Side-chain replacements in a nanobody against AhpD

The target was the bacterial alkyl hydroperoxide reductase AhpD: MGNSPAALNAYLAMSGALAEGDLKPADREAVYLAVSVGNGCQYCVSAHTVIAKKAGLLEEETLAVRRFESPDAKRAALLEFVRKVIAAKGFVADAEIEAVRTAGYSSGQIAEAVGYIGLATFSNLFNHVNDTELDFPAAKELES

The starting binder was a nanobody of 112 residues: EVQLVESGGGLVQAGGSLRLSCVASGITFLSFLMAWYRQPPGNERDWVATIMGKFTFYADSVKGRFTVSRDNAKNTLYLQMNSLEPEDTATYYCWDHELPIWGQGTLVTVSS

Backbone model:
Amino acid sequence: MGNSPAALNAYLAMSGALAEGDLKPADREAVYLAVSVGNGCQYCVSAHTVIAKKAGLLEEETLAVRRFESPDAKRAALLEFVRKVIAAKGFVADAEIEAVRTAGYSSGQIAEAVGYIGLATFSNLFNHVNDTELDFPAAKELES
Amino acid sequence: EVQLVESGGGLVQAGGSLRLSCVASGITFLSFLMAWYRQPPGNERDWVATIMGKFTFYADSVKGRFTVSRDNAKNTLYLQMNSLEPEDTATYYCWDHELPIWGQGTLVTVSS
Repeated sequence: MGNSPAALNAYLAMSGALAEGDLKPADREAVYLAVSVGNGCQYCVSAHTVIAKKAGLLEEETLAVRRFESPDAKRAALLEFVRKVIAAKGFVADAEIEAVRTAGYSSGQIAEAVGYIGLATFSNLFNHVNDTELDFPAAKELES
Repeated sequence: EVQLVESGGGLVQAGGSLRLSCVASGITFLSFLMAWYRQPPGNERDWVATIMGKFTFYADSVKGRFTVSRDNAKNTLYLQMNSLEPEDTATYYCWDHELPIWGQGTLVTVSS
């Protein structure tokens, strides 16, 4: 039967609104790629590595971003914030927000980065839902 | 460079079927959200179908007749078009929302 239009429209609206924001494309994709690694979406990691390169990241930088790192000190601060937000489920200290601001991101850009955590997670989980029907290797890995 | 290349268009009689393909090159997989649009002569592009992950969505005008699908191993998005009508005549475009990029289009002509 038909799928939910609300789910499609939610992704499109969020993606469209964030695309109009102040966070630069390279930072957007760095966040998206890092979150996708953190959520274990290999399909998403592969896709967003390509998109990140189109947005200006060198191959070596895309590898660093997958570890929440960057040779660009400003972006490294953003990714460290993103890592902490994910690990703490958003319960970060004021000092952690201020570190990102000091690195050169506005409060609006920081809010947008949190938005990109959400957007990436949406796509990561949708892809996982589709992949669970072929989950026989995961059962074997759990025994190890 | 990442490109989308559509194929499978052509002339078909009303009631017939075609399968369109959209091959993504420059990458080894398809993006999360991809779609088919069509542009009838002299008109704007109209949305036809979207695949988000494996979830599919259709315009009312094609629901039940068209099926969008993907084969990630071949980096290919498909549009199976059945029970074609003259009103389906258009140039069909593949769209990758995540990049974003459009394909070049493939013409479908449905004769009565």

The site was mostly helical. It included target Leu8, Tyr11, Leu12, Phe122 and Phe126, a polar edge at Asn3, Asn127 and Asn130, and a stretch from Tyr43 to Lys54. Numbering runs sequentially along each chain, without an antibody scheme. All structures and effects on binding described here were computed, and none was measured in a laboratory. Each design was made from the running best and compared with it.

The first design, Phe29Val, changed a CDR1 residue that lay against target Tyr43, Ser46, Ala47 and Val50. It was predicted to strengthen binding and became the running best. Valine kept all these partners except Val50, suggesting that a compact side chain fitted this helix surface more comfortably than a ring.

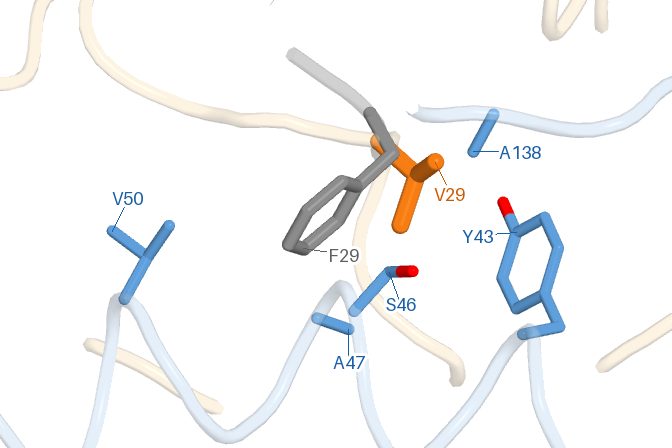
Phe29Val beside target Tyr43, Ser46, Ala47 and Val50, with the old side chain gray, the new one orange and target residues blue. Throughout, dashed lines are the polar contacts of just the one model drawn; the text goes by what most predictions agree on, which may be fewer bonds.

Phe55Asn replaced a CDR2 ring that rested on target Phe126 and Asn130. The replacement was predicted to be very harmful and was dropped. No reliable pose emerged, but in this version of the loop asparagine may have been unable to make up for the lost aromatic packing.

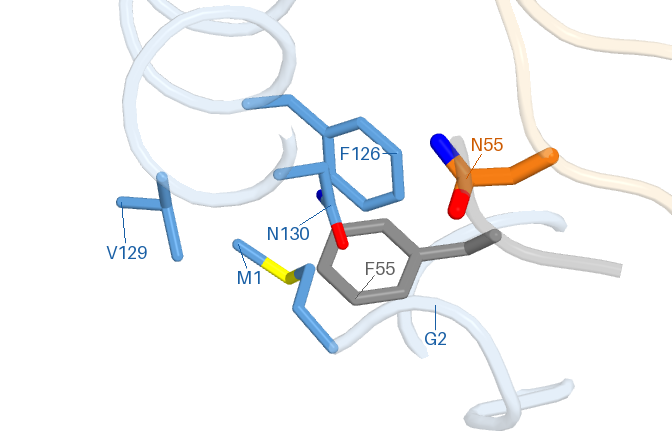
Phe55Asn near target Phe126, Val129 and Asn130.

Phe55Tyr added a hydroxyl to that same ring beside target Phe126 and Asn130. This was predicted to weaken binding, so phenylalanine stayed. The pose was uncertain; perhaps the hydroxyl lacked room or a partner.

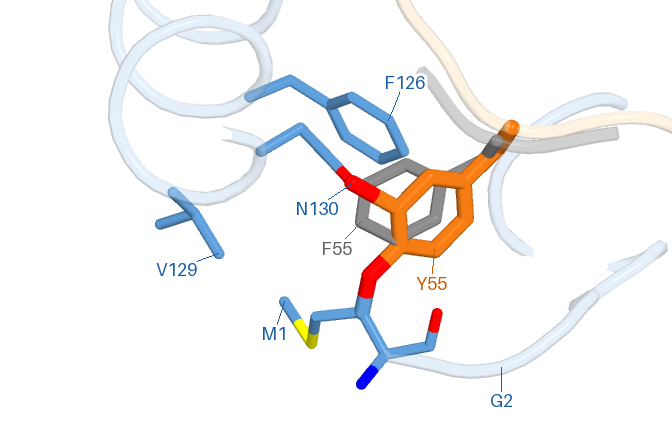
Phe55Tyr near target Phe126, Val129 and Asn130.

The next design combined Gly53Ser with Phe55Asn. The glycine had only grazed target Asn127, while the phenylalanine lay on Phe126 and Asn130. Predicted to be helpful, the pair entered the running best. Ser53 met target Phe126 and hydrogen-bonded to Asn127 and Asn130. Asn55 touched Phe126 and bonded to target Asn3, Asn130 and the Gly2 backbone. Since Asn55 alone had been harmful, serine probably supported the loop in a shape that let both polar groups find partners.

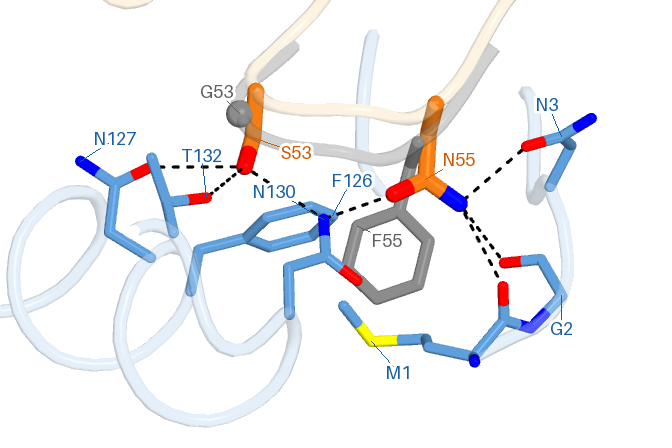
Gly53Ser and Phe55Asn among target Gly2, Asn3, Phe126, Asn127 and Asn130.

Phe32Asn and Phe57Gln were made together. Phe32 in CDR1 had nestled among target Tyr11, Phe122, Ser123, Phe126 and Asn127, and Phe57 in CDR2 had covered Asn3, Ser4, Pro5 and Leu8. The design was predicted to weaken binding greatly and was set aside. It had no dependable pose. Losing two rings likely cost nonpolar packing, though their shares could not be separated.

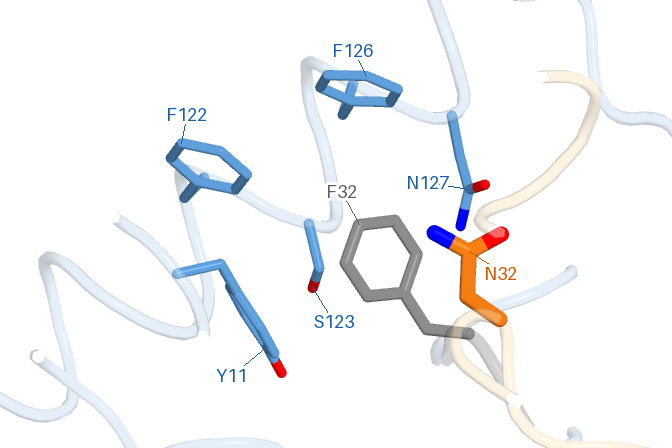
Phe32Asn, laid onto the earlier design's pose, with target Tyr11, Phe122 and Phe126.

Glu98Tyr altered a CDR3 residue that touched and hydrogen-bonded to target Tyr11. It was predicted to be very harmful, and glutamate remained. The complex could not be placed with confidence, but a bulky phenol was plausibly a poor substitute for a flexible hydrogen-bond acceptor.

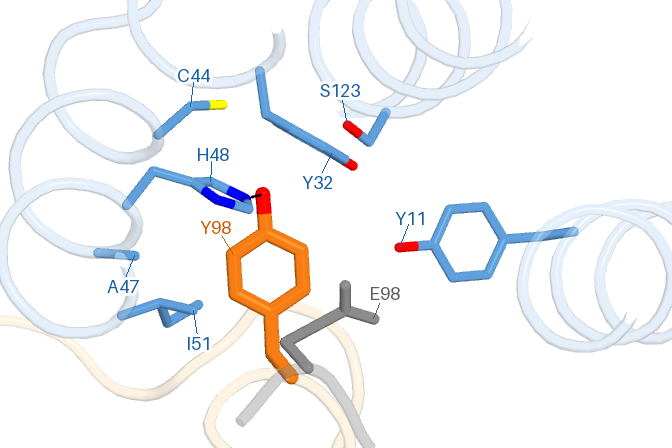
Glu98Tyr near target Tyr11, His48 and Ile51.

Ser53Arg came with Leu99Met. The serine had touched target Phe126 and bonded to Asn127 and Asn130, while the CDR3 leucine leaned on target Ile51 and Lys54. Together they were predicted to weaken binding sharply, and neither was kept. No trustworthy pose resulted. Arginine may have crowded the serine's niche, but methionine could also have contributed.

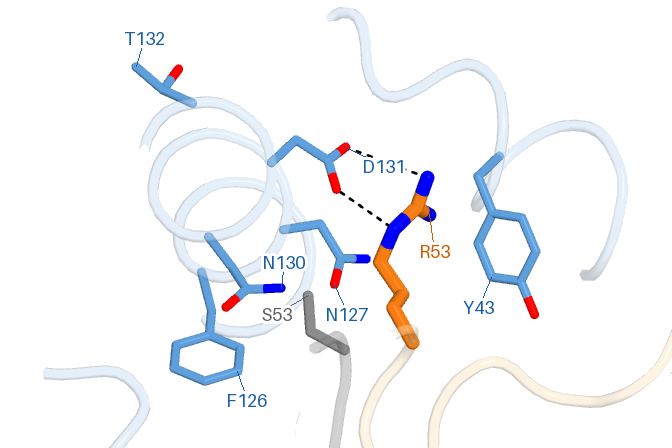
Ser53Arg near target Phe126, Asn127 and Asn130.

His97Tyr enlarged a CDR3 ring that sat against target Leu12. This replacement was predicted to be very harmful and was discarded. With the pose unresolved, crowding by the longer side chain was only a possible explanation.

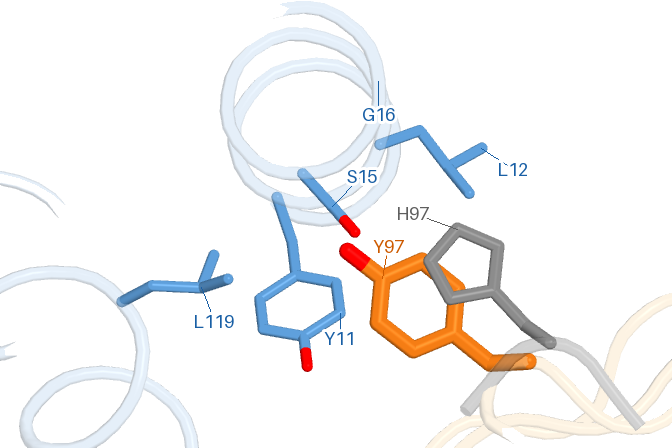
His97Tyr, laid onto the earlier design's pose, near target Tyr11, Leu12 and Ser15.

Leu33Val shortened a CDR1 side chain in contact with target Leu8, Tyr11 and Leu12. It was predicted to be helpful and was carried forward. Valine touched only Tyr11, while binder His97 gained a hydrogen bond to target Ser15. The smaller residue may have let its neighbors settle more favorably against the helix.

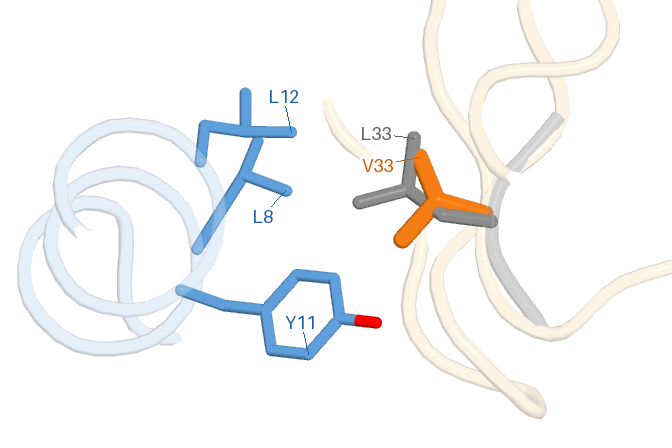
Leu33Val facing target Leu8, Tyr11 and Leu12.

Thr28Asp changed a CDR1 residue that bonded to the backbone of target Ser46 and touched Val50. It was predicted to be harmless, with no clear gain, so the running best kept threonine. Aspartate only brushed those two residues, implying that the threonine's contacts mattered little.

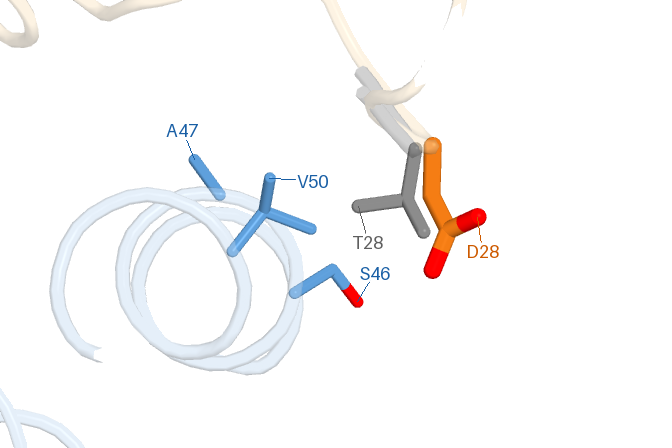
Thr28Asp near target Ser46, Ala47 and Val50.

Leu99Asp put a negative charge where leucine had met target Ile51 and Lys54. It was predicted to weaken binding and was not retained. Aspartate kept both partners and formed a salt bridge with target Lys54. Binder Val29 gained target Phe136, but CDR1 lost contacts with Ser46 and Val50. The salt bridge apparently did not repay the loss of leucine's nonpolar fit.

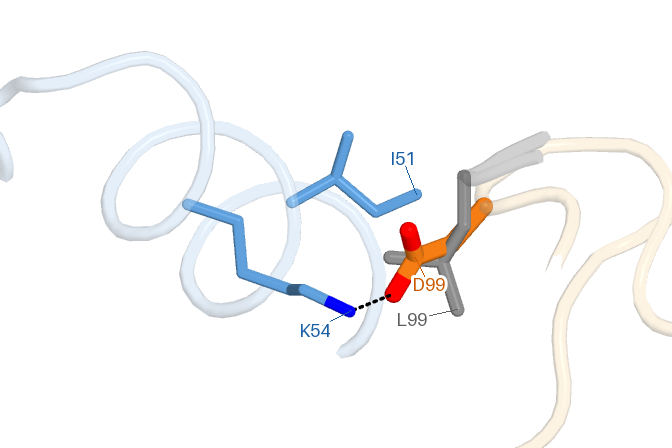
Leu99Asp beside target Ile51 and Lys54.

Phe32Leu was paired with Asn55Phe. Phe32 had occupied the patch around target Tyr11, Phe122 and Phe126. Asn55 had touched Phe126 and bonded to target Asn3, Asn130 and the backbones of Met1 and Gly2. The combination was predicted to be very harmful and was abandoned. Leu32 reached only Tyr11 and Ser123. Phe55 lay on Gly2, Phe126 and Asn130 without hydrogen bonds, and binder Ser53 lost its bond to Asn130. Either the thinner packing or the disrupted polar network could have been responsible.

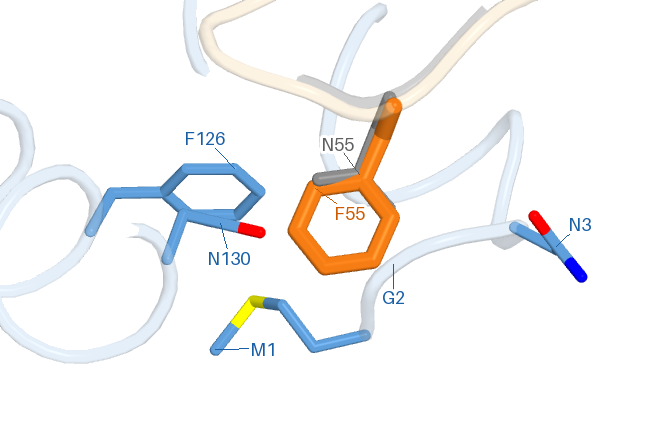
Asn55Phe near target Gly2, Asn3, Phe126 and Asn130.

Ser53Gly removed the side chain that touched target Phe126 and bonded to Asn127 and Asn130. This was predicted to weaken binding greatly, so serine stayed. Glycine scarcely reached the two asparagines. Binder Lys54 gained a salt bridge to target Asp131 but lost its bond to the Asn130 backbone, and binder Asn55 lost its bond to Met1. This again suggested that Asn55 depended on Ser53 to organize the loop.

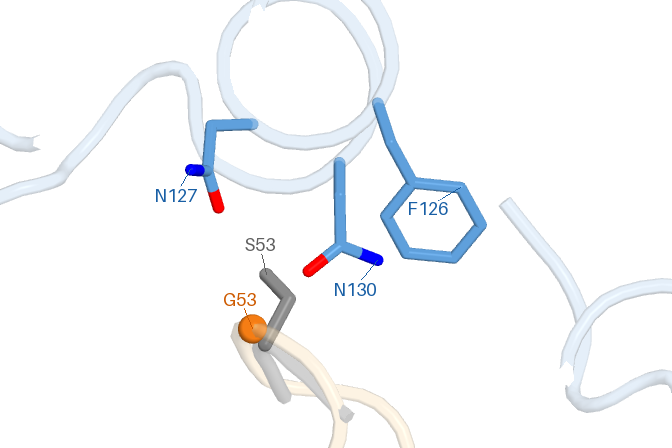
Ser53Gly beside target Phe126, Asn127 and Asn130.

Leu99Ile moved the branch point of the side chain lying against target Ile51 and Lys54. The change was predicted to be very harmful and was dropped. Isoleucine kept both partners. Binder Thr28 lost its bond to target Ser46, but Thr28Asp had given that up harmlessly, so the contacts did not explain so large an effect.

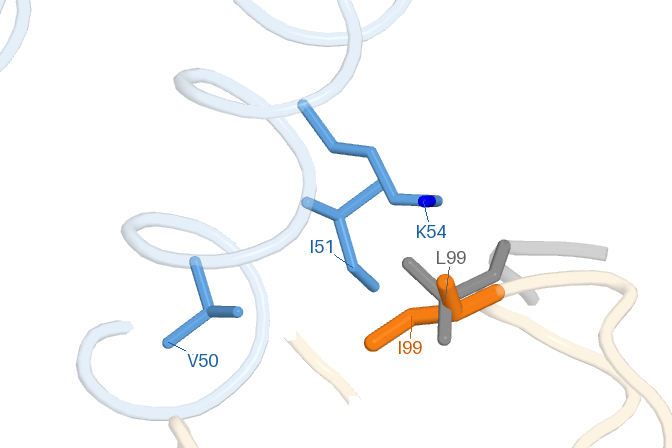
Leu99Ile near target Val50, Ile51 and Lys54.

Phe57Gln, now alone, replaced the ring covering target Asn3, Ser4, Pro5 and Leu8. It was predicted to weaken binding severely, and phenylalanine was retained. Glutamine only skimmed Pro5, Leu8 and Asn9. Binder Asn55 traded its bonds to target Met1, Gly2 and Asn3 for one to the Ser4 backbone. The ring probably both covered nonpolar surface and steadied the target's N-terminus against CDR2.

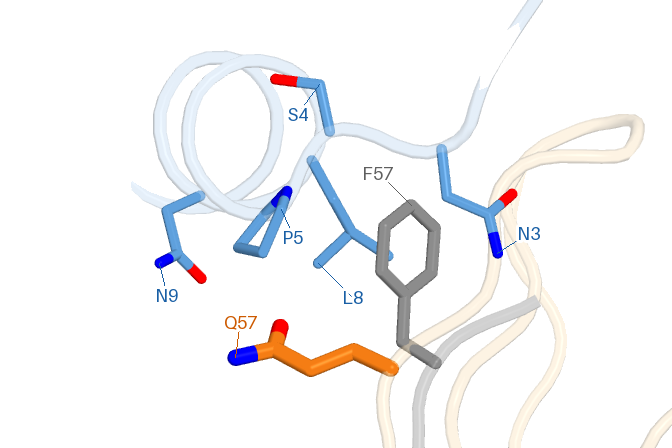
Phe57Gln near target Asn3, Ser4, Pro5 and Leu8.

Thr28Tyr accompanied Met52Thr. The threonine had contacted target Ser46 and Val50, and the CDR2 methionine had reached Ala7, Leu8, Tyr11, Phe122 and Phe126. Predicted to be very harmful, the pair was discarded. No convincing pose was found. Shortening methionine may have left a hydrophobic gap, although a clash from tyrosine could not be excluded.

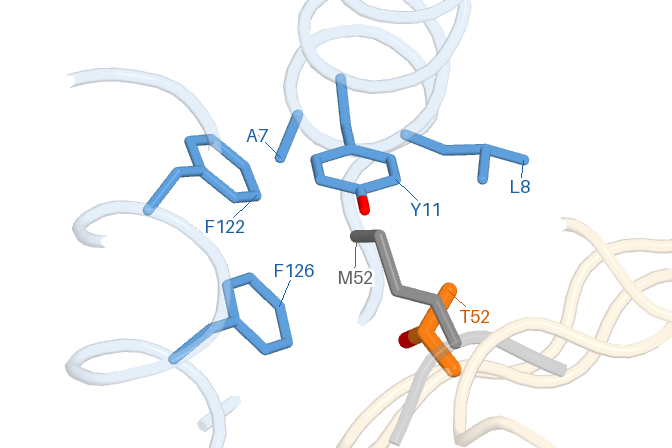
Met52Thr, laid onto the earlier design's pose, with target Leu8, Tyr11, Phe122 and Phe126.

Asn55Asp exchanged the amide that bonded to target Met1, Gly2, Asn3 and Asn130 for a carboxylate. It was predicted to be harmful, and asparagine stayed. Aspartate touched Asn3 and Phe126 but bonded only to Asn130. The network likely needed a group able to donate hydrogen bonds as well as accept them.

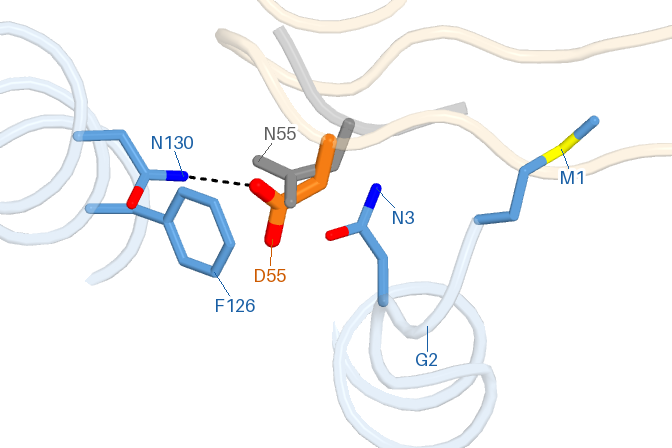
Asn55Asp among target Met1, Gly2, Asn3, Phe126 and Asn130.

Thr50Tyr enlarged a CDR2 residue that touched target Leu8. It was predicted to strengthen binding and joined the running best. Tyrosine spanned both Leu8 and Leu12, plausibly covering hydrophobic surface that binder position 33 had stopped touching when it became valine.

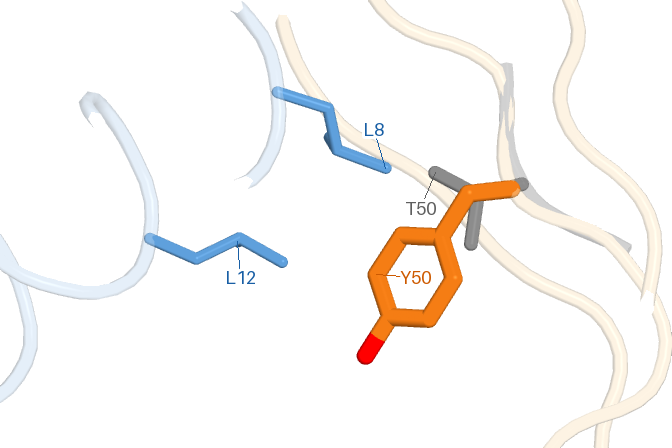
Thr50Tyr against target Leu8 and Leu12.

The best design overall carried Phe29Val, Leu33Val, Thr50Tyr, Gly53Ser and Phe55Asn. It had a confidently modelled interface and was predicted to bind far better than the start. Its sequence was: EVQLVESGGGLVQAGGSLRLSCVASGITVLSFVMAWYRQPPGNERDWVAYIMSKNTFYADSVKGRFTVSRDNAKNTLYLQMNSLEPEDTATYYCWDHELPIWGQGTLVTVSS

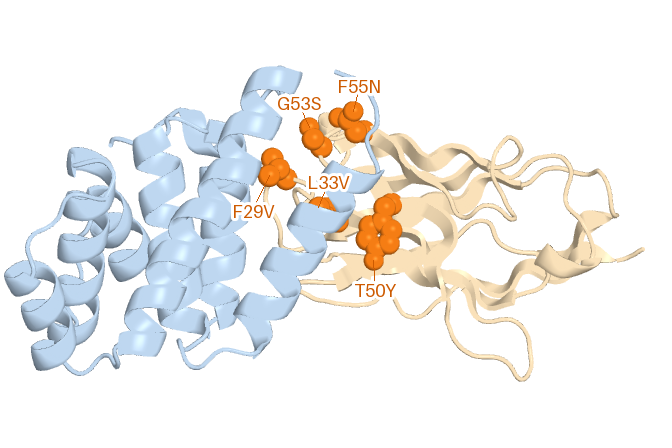
The final complex, with the target pale blue, the binder pale orange and side chains that differ from the start as orange spheres.

The predictions favored nonpolar cover for the target's first helix, with binder Phe57 over Pro5 and Leu8, Tyr50 over Leu8 and Leu12, and a small Val33 against Tyr11. Binder Phe32 and Met52 filled the patch around target Tyr11, Phe122 and Phe126, although neither was replaced alone. The polar edge favored binder Ser53 together with Asn55, small neutral hydrogen-bonding residues. On the other side, compact Val29 suited target Tyr43 to Ala47, and Leu99 suited target Ile51 and Lys54.

The predictions argued against tyrosine in place of binder His97 or Glu98, which bonded to target Ser15 and Tyr11 respectively. They also disfavored glutamine at 57, aspartate at 55 or 99, isoleucine at 99, and Asn55 without Ser53. A new salt bridge was no guarantee of stronger predicted binding; side-chain shape and cooperating hydrogen bonds appeared to matter more.